# Minibinder edits at an acylphosphatase interface

The target was an acylphosphatase from Gammaproteobacteria.

Target sequence: MFLTVLKSRKIVVSGKVQGVYYRASTREVARQLGLTGWVKNMSNGDVEAITCGESADLDALQKWMQTGPDGASVTALQASEVEMQAFSDFSIIR

Starting binder sequence: SLEARVARLAARRREAKYLVEFLLVKIEDFLIALKQREAAGEGGMTEEERKELRRMVRQLVKAMENLAKEERLLRRAEAELAAAQGQ

The predicted pose of the binder on its target:
Amino acid sequence: MFLTVLKSRKIVVSGKVQGVYYRASTREVARQLGLTGWVKNMSNGDVEAITCGESADLDALQKWMQTGPDGASVTALQASEVEMQAFSDFSIIR
Amino acid sequence: SLEARVARLAARRREAKYLVEFLLVKIEDFLIALKQREAAGEGGMTEEERKELRRMVRQLVKAMENLAKEERLLRRAEAELAAAQGQ
Repeated sequence: MFLTVLKSRKIVVSGKVQGVYYRASTREVARQLGLTGWVKNMSNGDVEAITCGESADLDALQKWMQTGPDGASVTALQASEVEMQAFSDFSIIR
Repeated sequence: SLEARVARLAARRREAKYLVEFLLVKIEDFLIALKQREAAGEGGMTEEERKELRRMVRQLVKAMENLAKEERLLRRAEAELAAAQGQ
């Protein structure tokens, strides 16, 4: 029986976050943290992720996302807990 | 064992898939960056950038061929395991 509590979090970042390999870097960090979900470019220039895992791992990903990879310039980050969603991996939506 | 072989091939296939996805997104972000530069009036694709794009496309083709190979190996191993378990 599982003893861990999984949560799902929506994270949206704004700034110079598209065209700087942000999605690929986000997946790699999420994969190393054991998180599942997805990340995508939004039509307004933002990057959105829905991710599932333990609160500590979600916090670690969110903290990394405030900076992102070299070349990114994050000007805003918004996060909210959302209804639990199950995923088999962490994917990039193109 | 058959189970161990399936597990090893599944891991190899997963790695091959990640590389294909990485290269696709890398090419997409490369093109997005060029589009942003053109929209800002800062020029089009240089010869060096054209060469880099061709290199990334060649890498993608090779990664896709490798993924297809890994998928065939995994499917065969899974079929062998299923046959052994069905007896």

All structures and binding outcomes here are computed predictions, not measurements.

## The first helix against target Tyr21, Arg23 and Arg27

The first design changed binder Glu28 to Ala and Phe30 to Asn. Predicted binding was greatly reduced, and no reliable pose emerged. Glu28 had formed salt bridges with target Arg23 and Arg94, while Phe30 only grazed target Tyr21. Losing the acid was a plausible cause, though the edits were not separated.

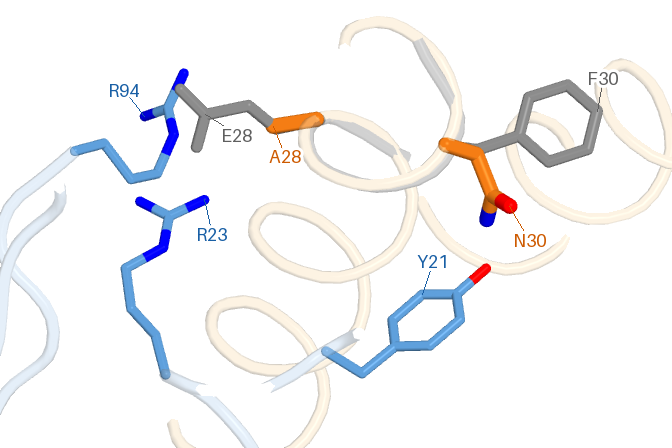
Glu28 to Ala and Phe30 to Asn, overlaid on the parent pose near target Tyr21, Arg23 and Arg94, with old side chains gray, new ones orange and target residues blue. In every panel, a dashed line is a polar contact in that particular model; the discussion ignores those that don't recur across predictions.

With binder Glu21 to Leu, Asp29 to Lys and Gln36 to Glu, the modelled interaction became much weaker and the placement uncertain. Glu21 had paired with target Arg27. Asp29 had paired with target Arg23, lain against Gly19 and Tyr21, and hydrogen-bonded to the Tyr21 backbone. Lysine there would probably repel the arginine. Gln36 had been peripheral.

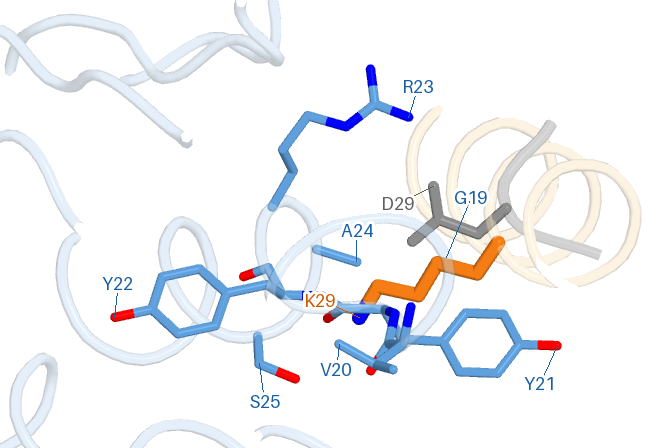
Asp29 to Lys, overlaid on the parent pose near target Gly19, Tyr21 and Arg23.

Binder Tyr18 to Phe, Phe22 to Ala, Lys26 to Arg and Ala33 to Ser together underperformed badly in silico, leaving no dependable pose. Tyr18 had rested on target Arg27 and Arg31, Phe22 on target Ala24, and Lys26 on target Tyr21; Ala33 hardly met the target. Losing a hydroxyl or a ring may have mattered.

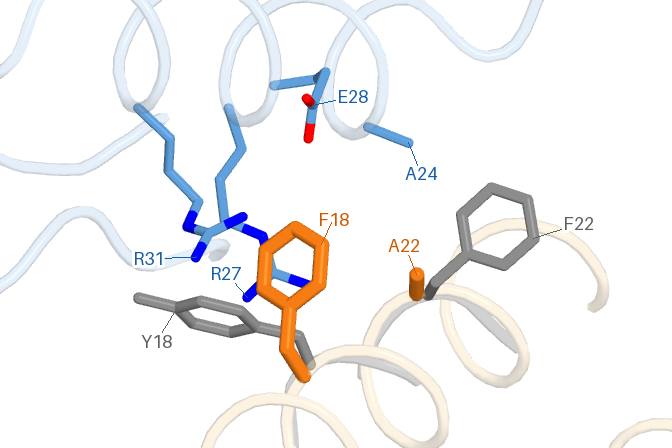
Tyr18 to Phe and Phe22 to Ala beside target Ala24, Arg27 and Arg31.

The next design combined binder Val25 to Trp with Phe30 to Ala. Predicted binding fell sharply, and the binder could not be placed with confidence. Val25 had sat against target Ile92 and Arg94, where an indole may not fit. The slight contact of the Phe30 ring with target Tyr21 was also removed.

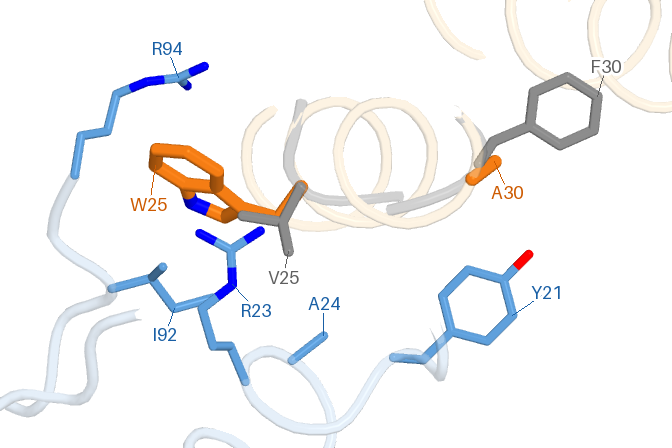
Val25 to Trp and Phe30 to Ala near target Tyr21, Ile92 and Arg94.

Changing binder Tyr18 to Lys, Glu28 to Gln and Gln36 to Arg made the modelled interaction far weaker, with no settled pose. The edits removed the ring lying on target Arg27 and Arg31, neutralized the partner of target Arg23, and put arginine near target Lys16. Each made the binder more positive, which probably suited this basic surface poorly.

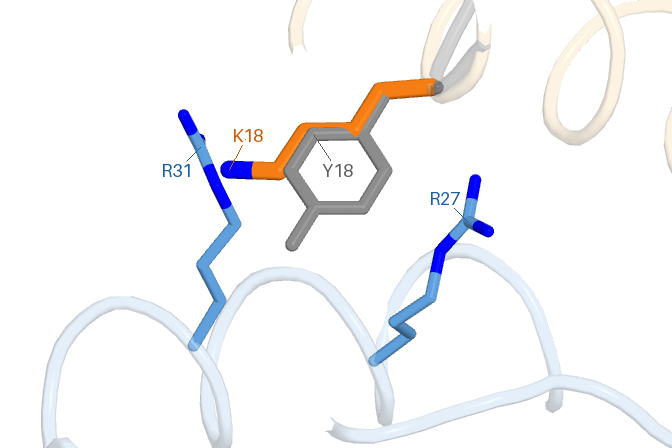
Tyr18 to Lys, overlaid on the parent pose beside target Arg27 and Arg31.

Binder Glu21 to Ala with Lys26 to Leu greatly reduced predicted binding and gave no trustworthy complex. Alanine could not keep the salt bridge to target Arg27, whereas leucine could in principle still lie against target Tyr21. The starting design remained the parent sequence.

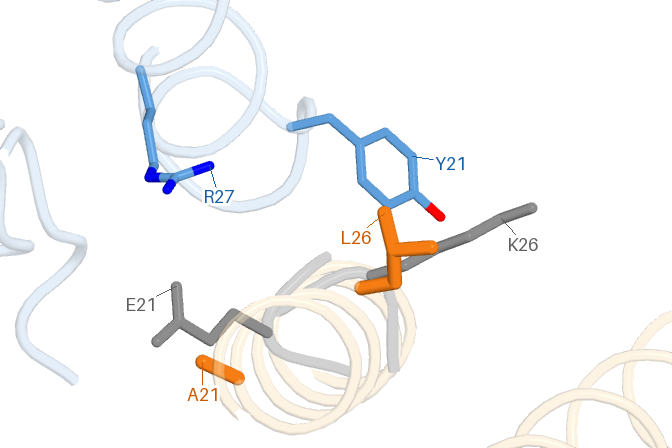
Glu21 to Ala and Lys26 to Leu beside target Arg27 and Tyr21.

## Packing against target Ala24, Ile92 and Tyr21

A design carrying binder Phe22 to Leu, Val25 to Ala, Glu47 to Lys and Ala83 to Lys outperformed the parent sequence in silico, and replaced it. Leu22 kept the contact with target Ala24, and Ala25 kept target Ile92 while losing Arg94. Both lysines, on the second helix, made no persistent target contact. Smaller side chains may have let the first helix seat better, but no edit was tested alone.

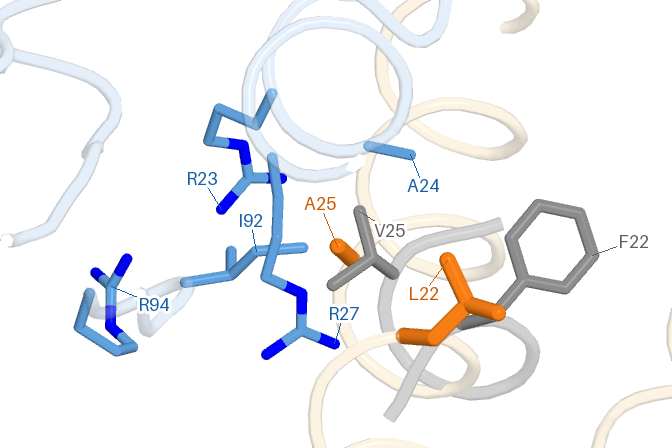
Phe22 to Leu and Val25 to Ala near target Ala24, Ile92 and Arg94.

Binder Lys26 to Leu and Glu48 to Gly improved predicted binding, and both were carried forward. Leucine lay against target Tyr21 as lysine had, offering the ring an uncharged, nonpolar surface. Position 48 had no steady contact, and binder Tyr18 additionally reached target Asp89. This implicated Glu21 to Ala in the earlier Leu26 design, although the parent sequences differed.

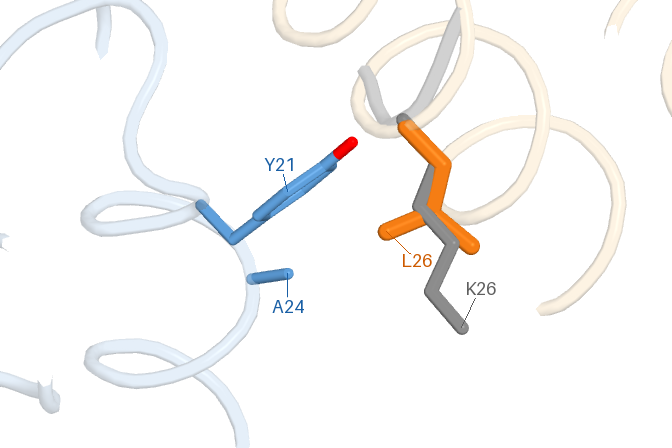
Lys26 to Leu beside target Tyr21 and Ala24.

## The edges near target Arg94, Lys16 and Asp89

After binder Leu24 to Glu, Glu28 to Asp and Ala33 to Val, the modelled interaction was weaker. Glu24 newly reached target Arg94, and Val33 pressed more fully on target Gly19. Asp28 bridged target Arg23 and Arg94, where Glu28 in this parent sequence bridged only Arg23. The added contacts did not explain the decline.

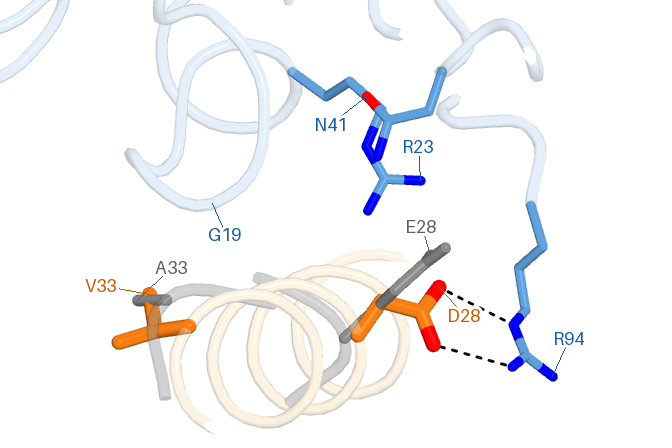
Glu28 to Asp and Ala33 to Val near target Arg23, Arg94 and Gly19.

Binder Glu28 to Asp, Leu34 to Ala and Gln36 to Glu also underperformed in silico. Asp28 again paired with both arginines, Glu36 gained a salt bridge to target Lys16, and binder Leu24 met target Arg94. Position 34 made no lasting contact. The shorter acid may have fitted less comfortably, but this remained conjecture.

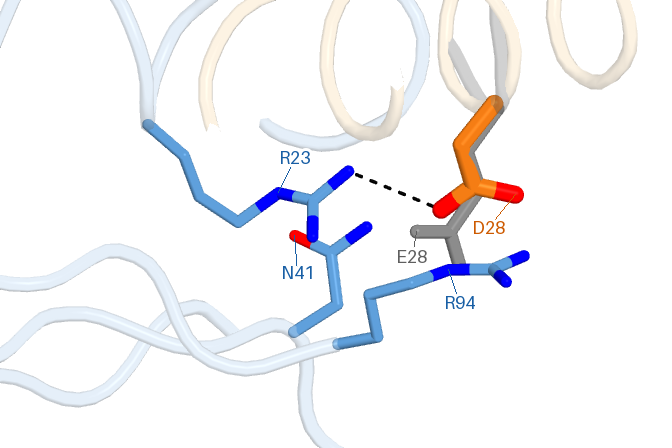
Glu28 to Asp beside target Arg23, Asn41 and Arg94.

Pairing binder Gln36 to Glu with Val57 to Arg reduced predicted binding. A salt bridge to target Lys16 replaced glancing contacts with Lys16 and Gln18, while Arg57 had no steady target partner. Exposed salt bridges often add little, and the second-helix edit may have carried its own cost.

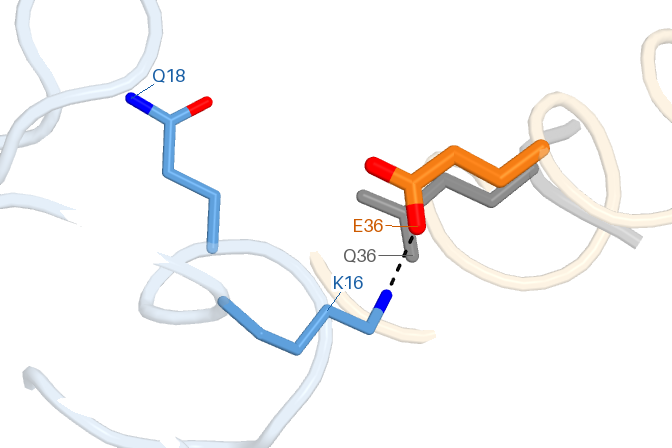
Gln36 to Glu beside target Lys16 and Gln18.

For binder Tyr18 to Lys with Phe30 to Trp, the modelled interaction was much weaker. Lys18 paired with target Asp89 but gave up tyrosine's packing on target Arg27 and Arg31 and a backbone hydrogen bond to Arg27. Trp30 still only skimmed target Tyr21. The pose shifted, parting binder Lys17 from target Asp89 and binder Glu21 from target Ser91 and the Ile92 backbone, which suggested that tyrosine helped position the helix.

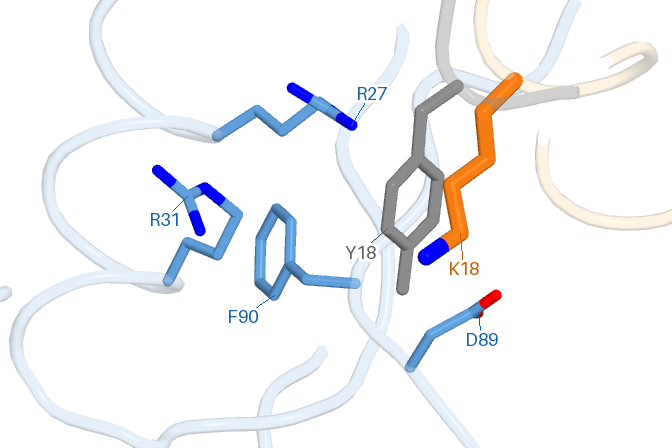
Tyr18 to Lys among target Arg27, Arg31, Asp89 and Phe90.

## The middle of the first helix and target Arg31

Binder Glu15 to Arg, Leu26 to Glu, Phe30 to Trp and Gln36 to Ala greatly reduced predicted binding, leaving the pose unresolved. Glu15 had paired with target Arg31, which arginine would be expected to repel. Glu26 put a charge where leucine had covered target Tyr21; the other positions had made only marginal contact.

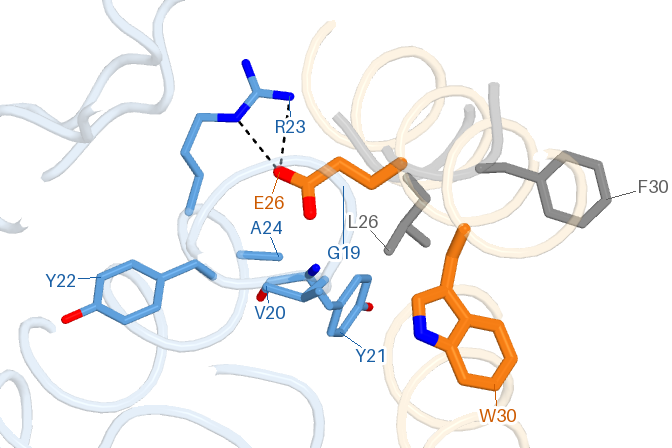
Leu26 to Glu and Phe30 to Trp near target Gly19, Tyr21 and Ala24.

The combination of binder Glu15 to Leu, Ala25 to Glu, Leu26 to Trp and Ile32 to Asn fell far below the parent sequence in silico, without a credible pose. It removed the partner of target Arg31, added charge beside target Ile92 and bulk beside target Tyr21, and made the contact with target Gln18 and Gly19 polar. Any of these could have contributed.

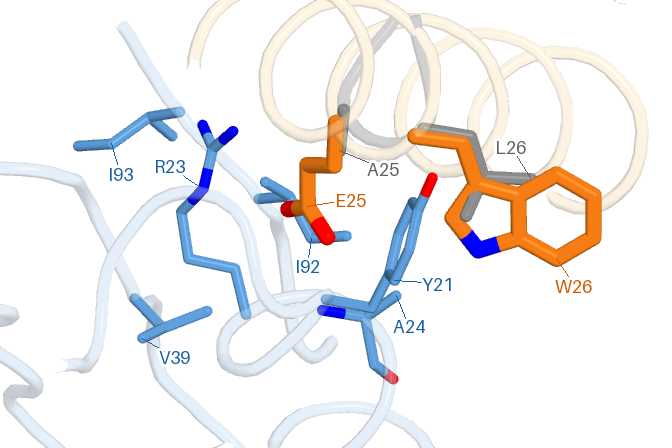
Ala25 to Glu and Leu26 to Trp, overlaid on the parent pose near target Tyr21, Arg23 and Ile92.

With binder Arg14 to Gln, Ala25 to Ile, Glu28 to Asp and Ala33 to Leu, the modelled interaction weakened markedly. Ile25 reached beyond target Ile92 to Arg23 and Arg94, and Asp28 bridged both arginines. Gln14 lost a faint contact with target Asp89, and Leu33 merely brushed target Gly19. Further along, binder Lys17, Tyr18 and Glu21 lost links to target Asp89, Arg27 and Ser91, respectively, perhaps because isoleucine pushed the helix outward.

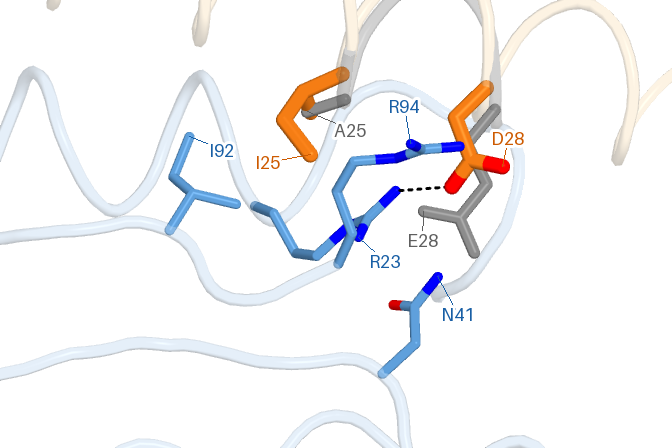
Ala25 to Ile and Glu28 to Asp near target Arg23, Ile92 and Arg94.

Predicted binding was reduced by binder Glu21 to Asp with Leu26 to Phe. Glu21 had paired with target Arg27, lain against Ser91 and Ile92, and hydrogen-bonded to the Ile92 backbone. Aspartate, apparently too short, scarcely reached Ile92. Phe26 added target Ala24 to its Tyr21 contact, but binder Lys17 lost its bridge to target Asp89.

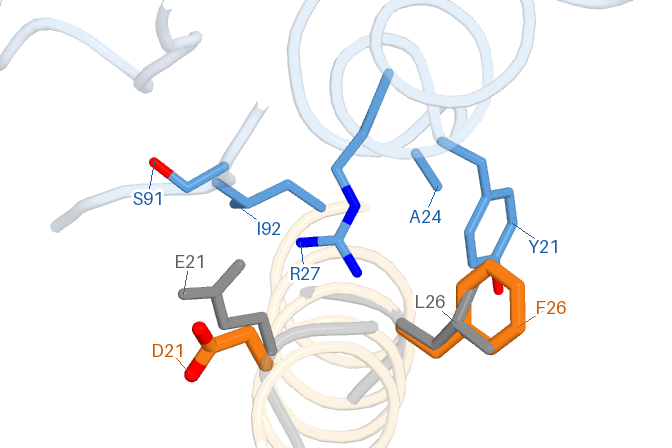
Glu21 to Asp and Leu26 to Phe near target Arg27, Ile92 and Tyr21.

Binder Leu24 to Glu, Leu26 to Val and Phe30 to Val strengthened the modelled interaction, and this design became the parent sequence. Val26 stayed against target Tyr21, and Val30 now packed on the ring that phenylalanine had only grazed. Glu24 made no stable contact, though its charge may have complemented the basic surface. Their individual contributions were unresolved.

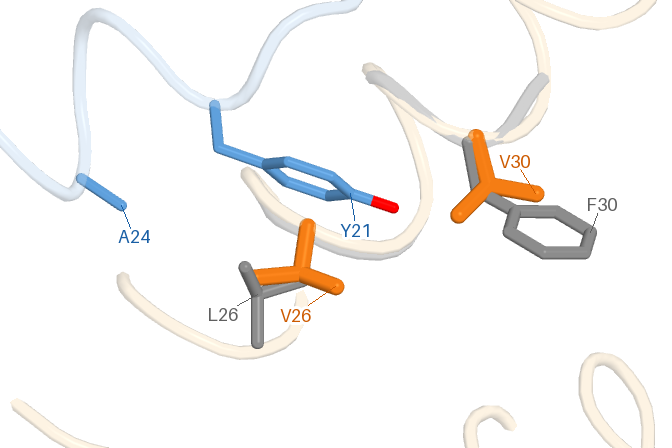
Leu26 to Val and Phe30 to Val beside target Tyr21 and Ala24.

Changing binder Glu15 to Leu and Ala25 to Leu greatly reduced predicted binding, and no convincing pose remained. The salt bridge to target Arg31 was no longer possible. Ala25 had touched target Ile92 and made a backbone hydrogen bond to target Arg23, a close approach that leucine may have obstructed.

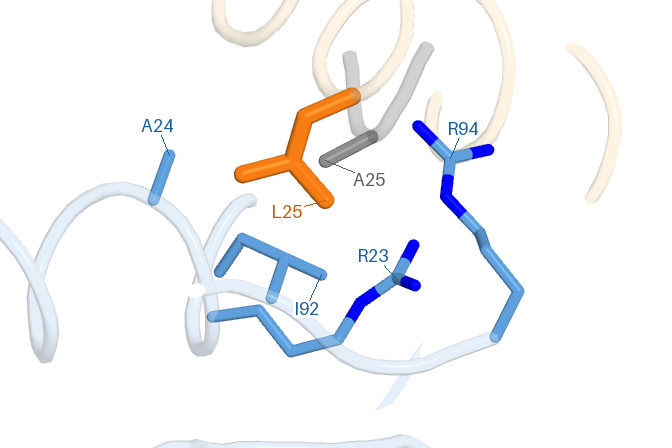
Ala25 to Leu near target Arg23, Ala24, Ile92 and Arg94.

## What the predictions favored

The best design was the one that introduced binder Glu24, Val26 and Val30, while inheriting Leu22, Ala25, Lys47, Gly48 and Lys83. It far outperformed the starting design in silico, with a confidently modelled interface.

Final binder sequence: SLEARVARLAARRREAKYLVELLEAVIEDVLIALKQREAAGEGGMTKGERKELRRMVRQLVKAMENLAKEERLLRRAEAELAKAQGQ

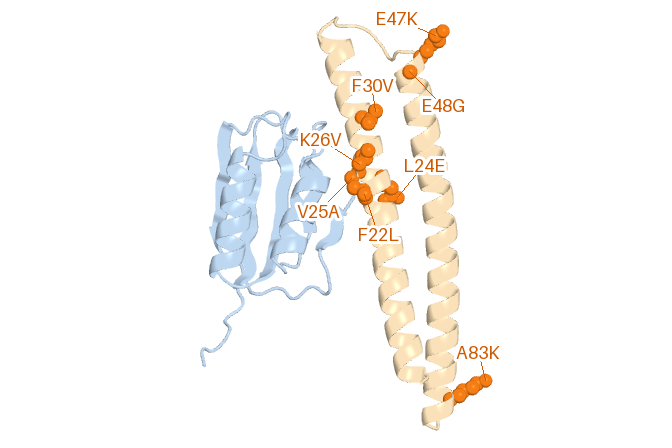
The final complex, with the target pale blue, the binder pale orange and side chains that differ from the start as orange spheres.

The predictions favored a helix presenting acids to the target's arginines: binder Glu15 to Arg31, Glu21 to Arg27, and Glu28 and Asp29 to Arg23. Glu21 and Asp29 also hydrogen-bonded to the target backbone. Binder Tyr18 lay across target Arg27 and Arg31, and binder Lys17 hydrogen-bonded to target Ser91. Between these polar contacts, modest nonpolar side chains were preferred: binder Ala25 against target Ile92, Val26 and Val30 against target Tyr21, and Ile32 against target Gln18 and Gly19.

Because edits came in groups, the cautions are inferences. The predictions argued against removing or reversing those acids, shortening binder Glu21 or Glu28, replacing Tyr18, enlarging position 25, or placing large rings at 26 and 30. Extra salt bridges to target Lys16 or Arg94 did not accompany better predicted binding; keeping the central charge pairs with compact packing between them did.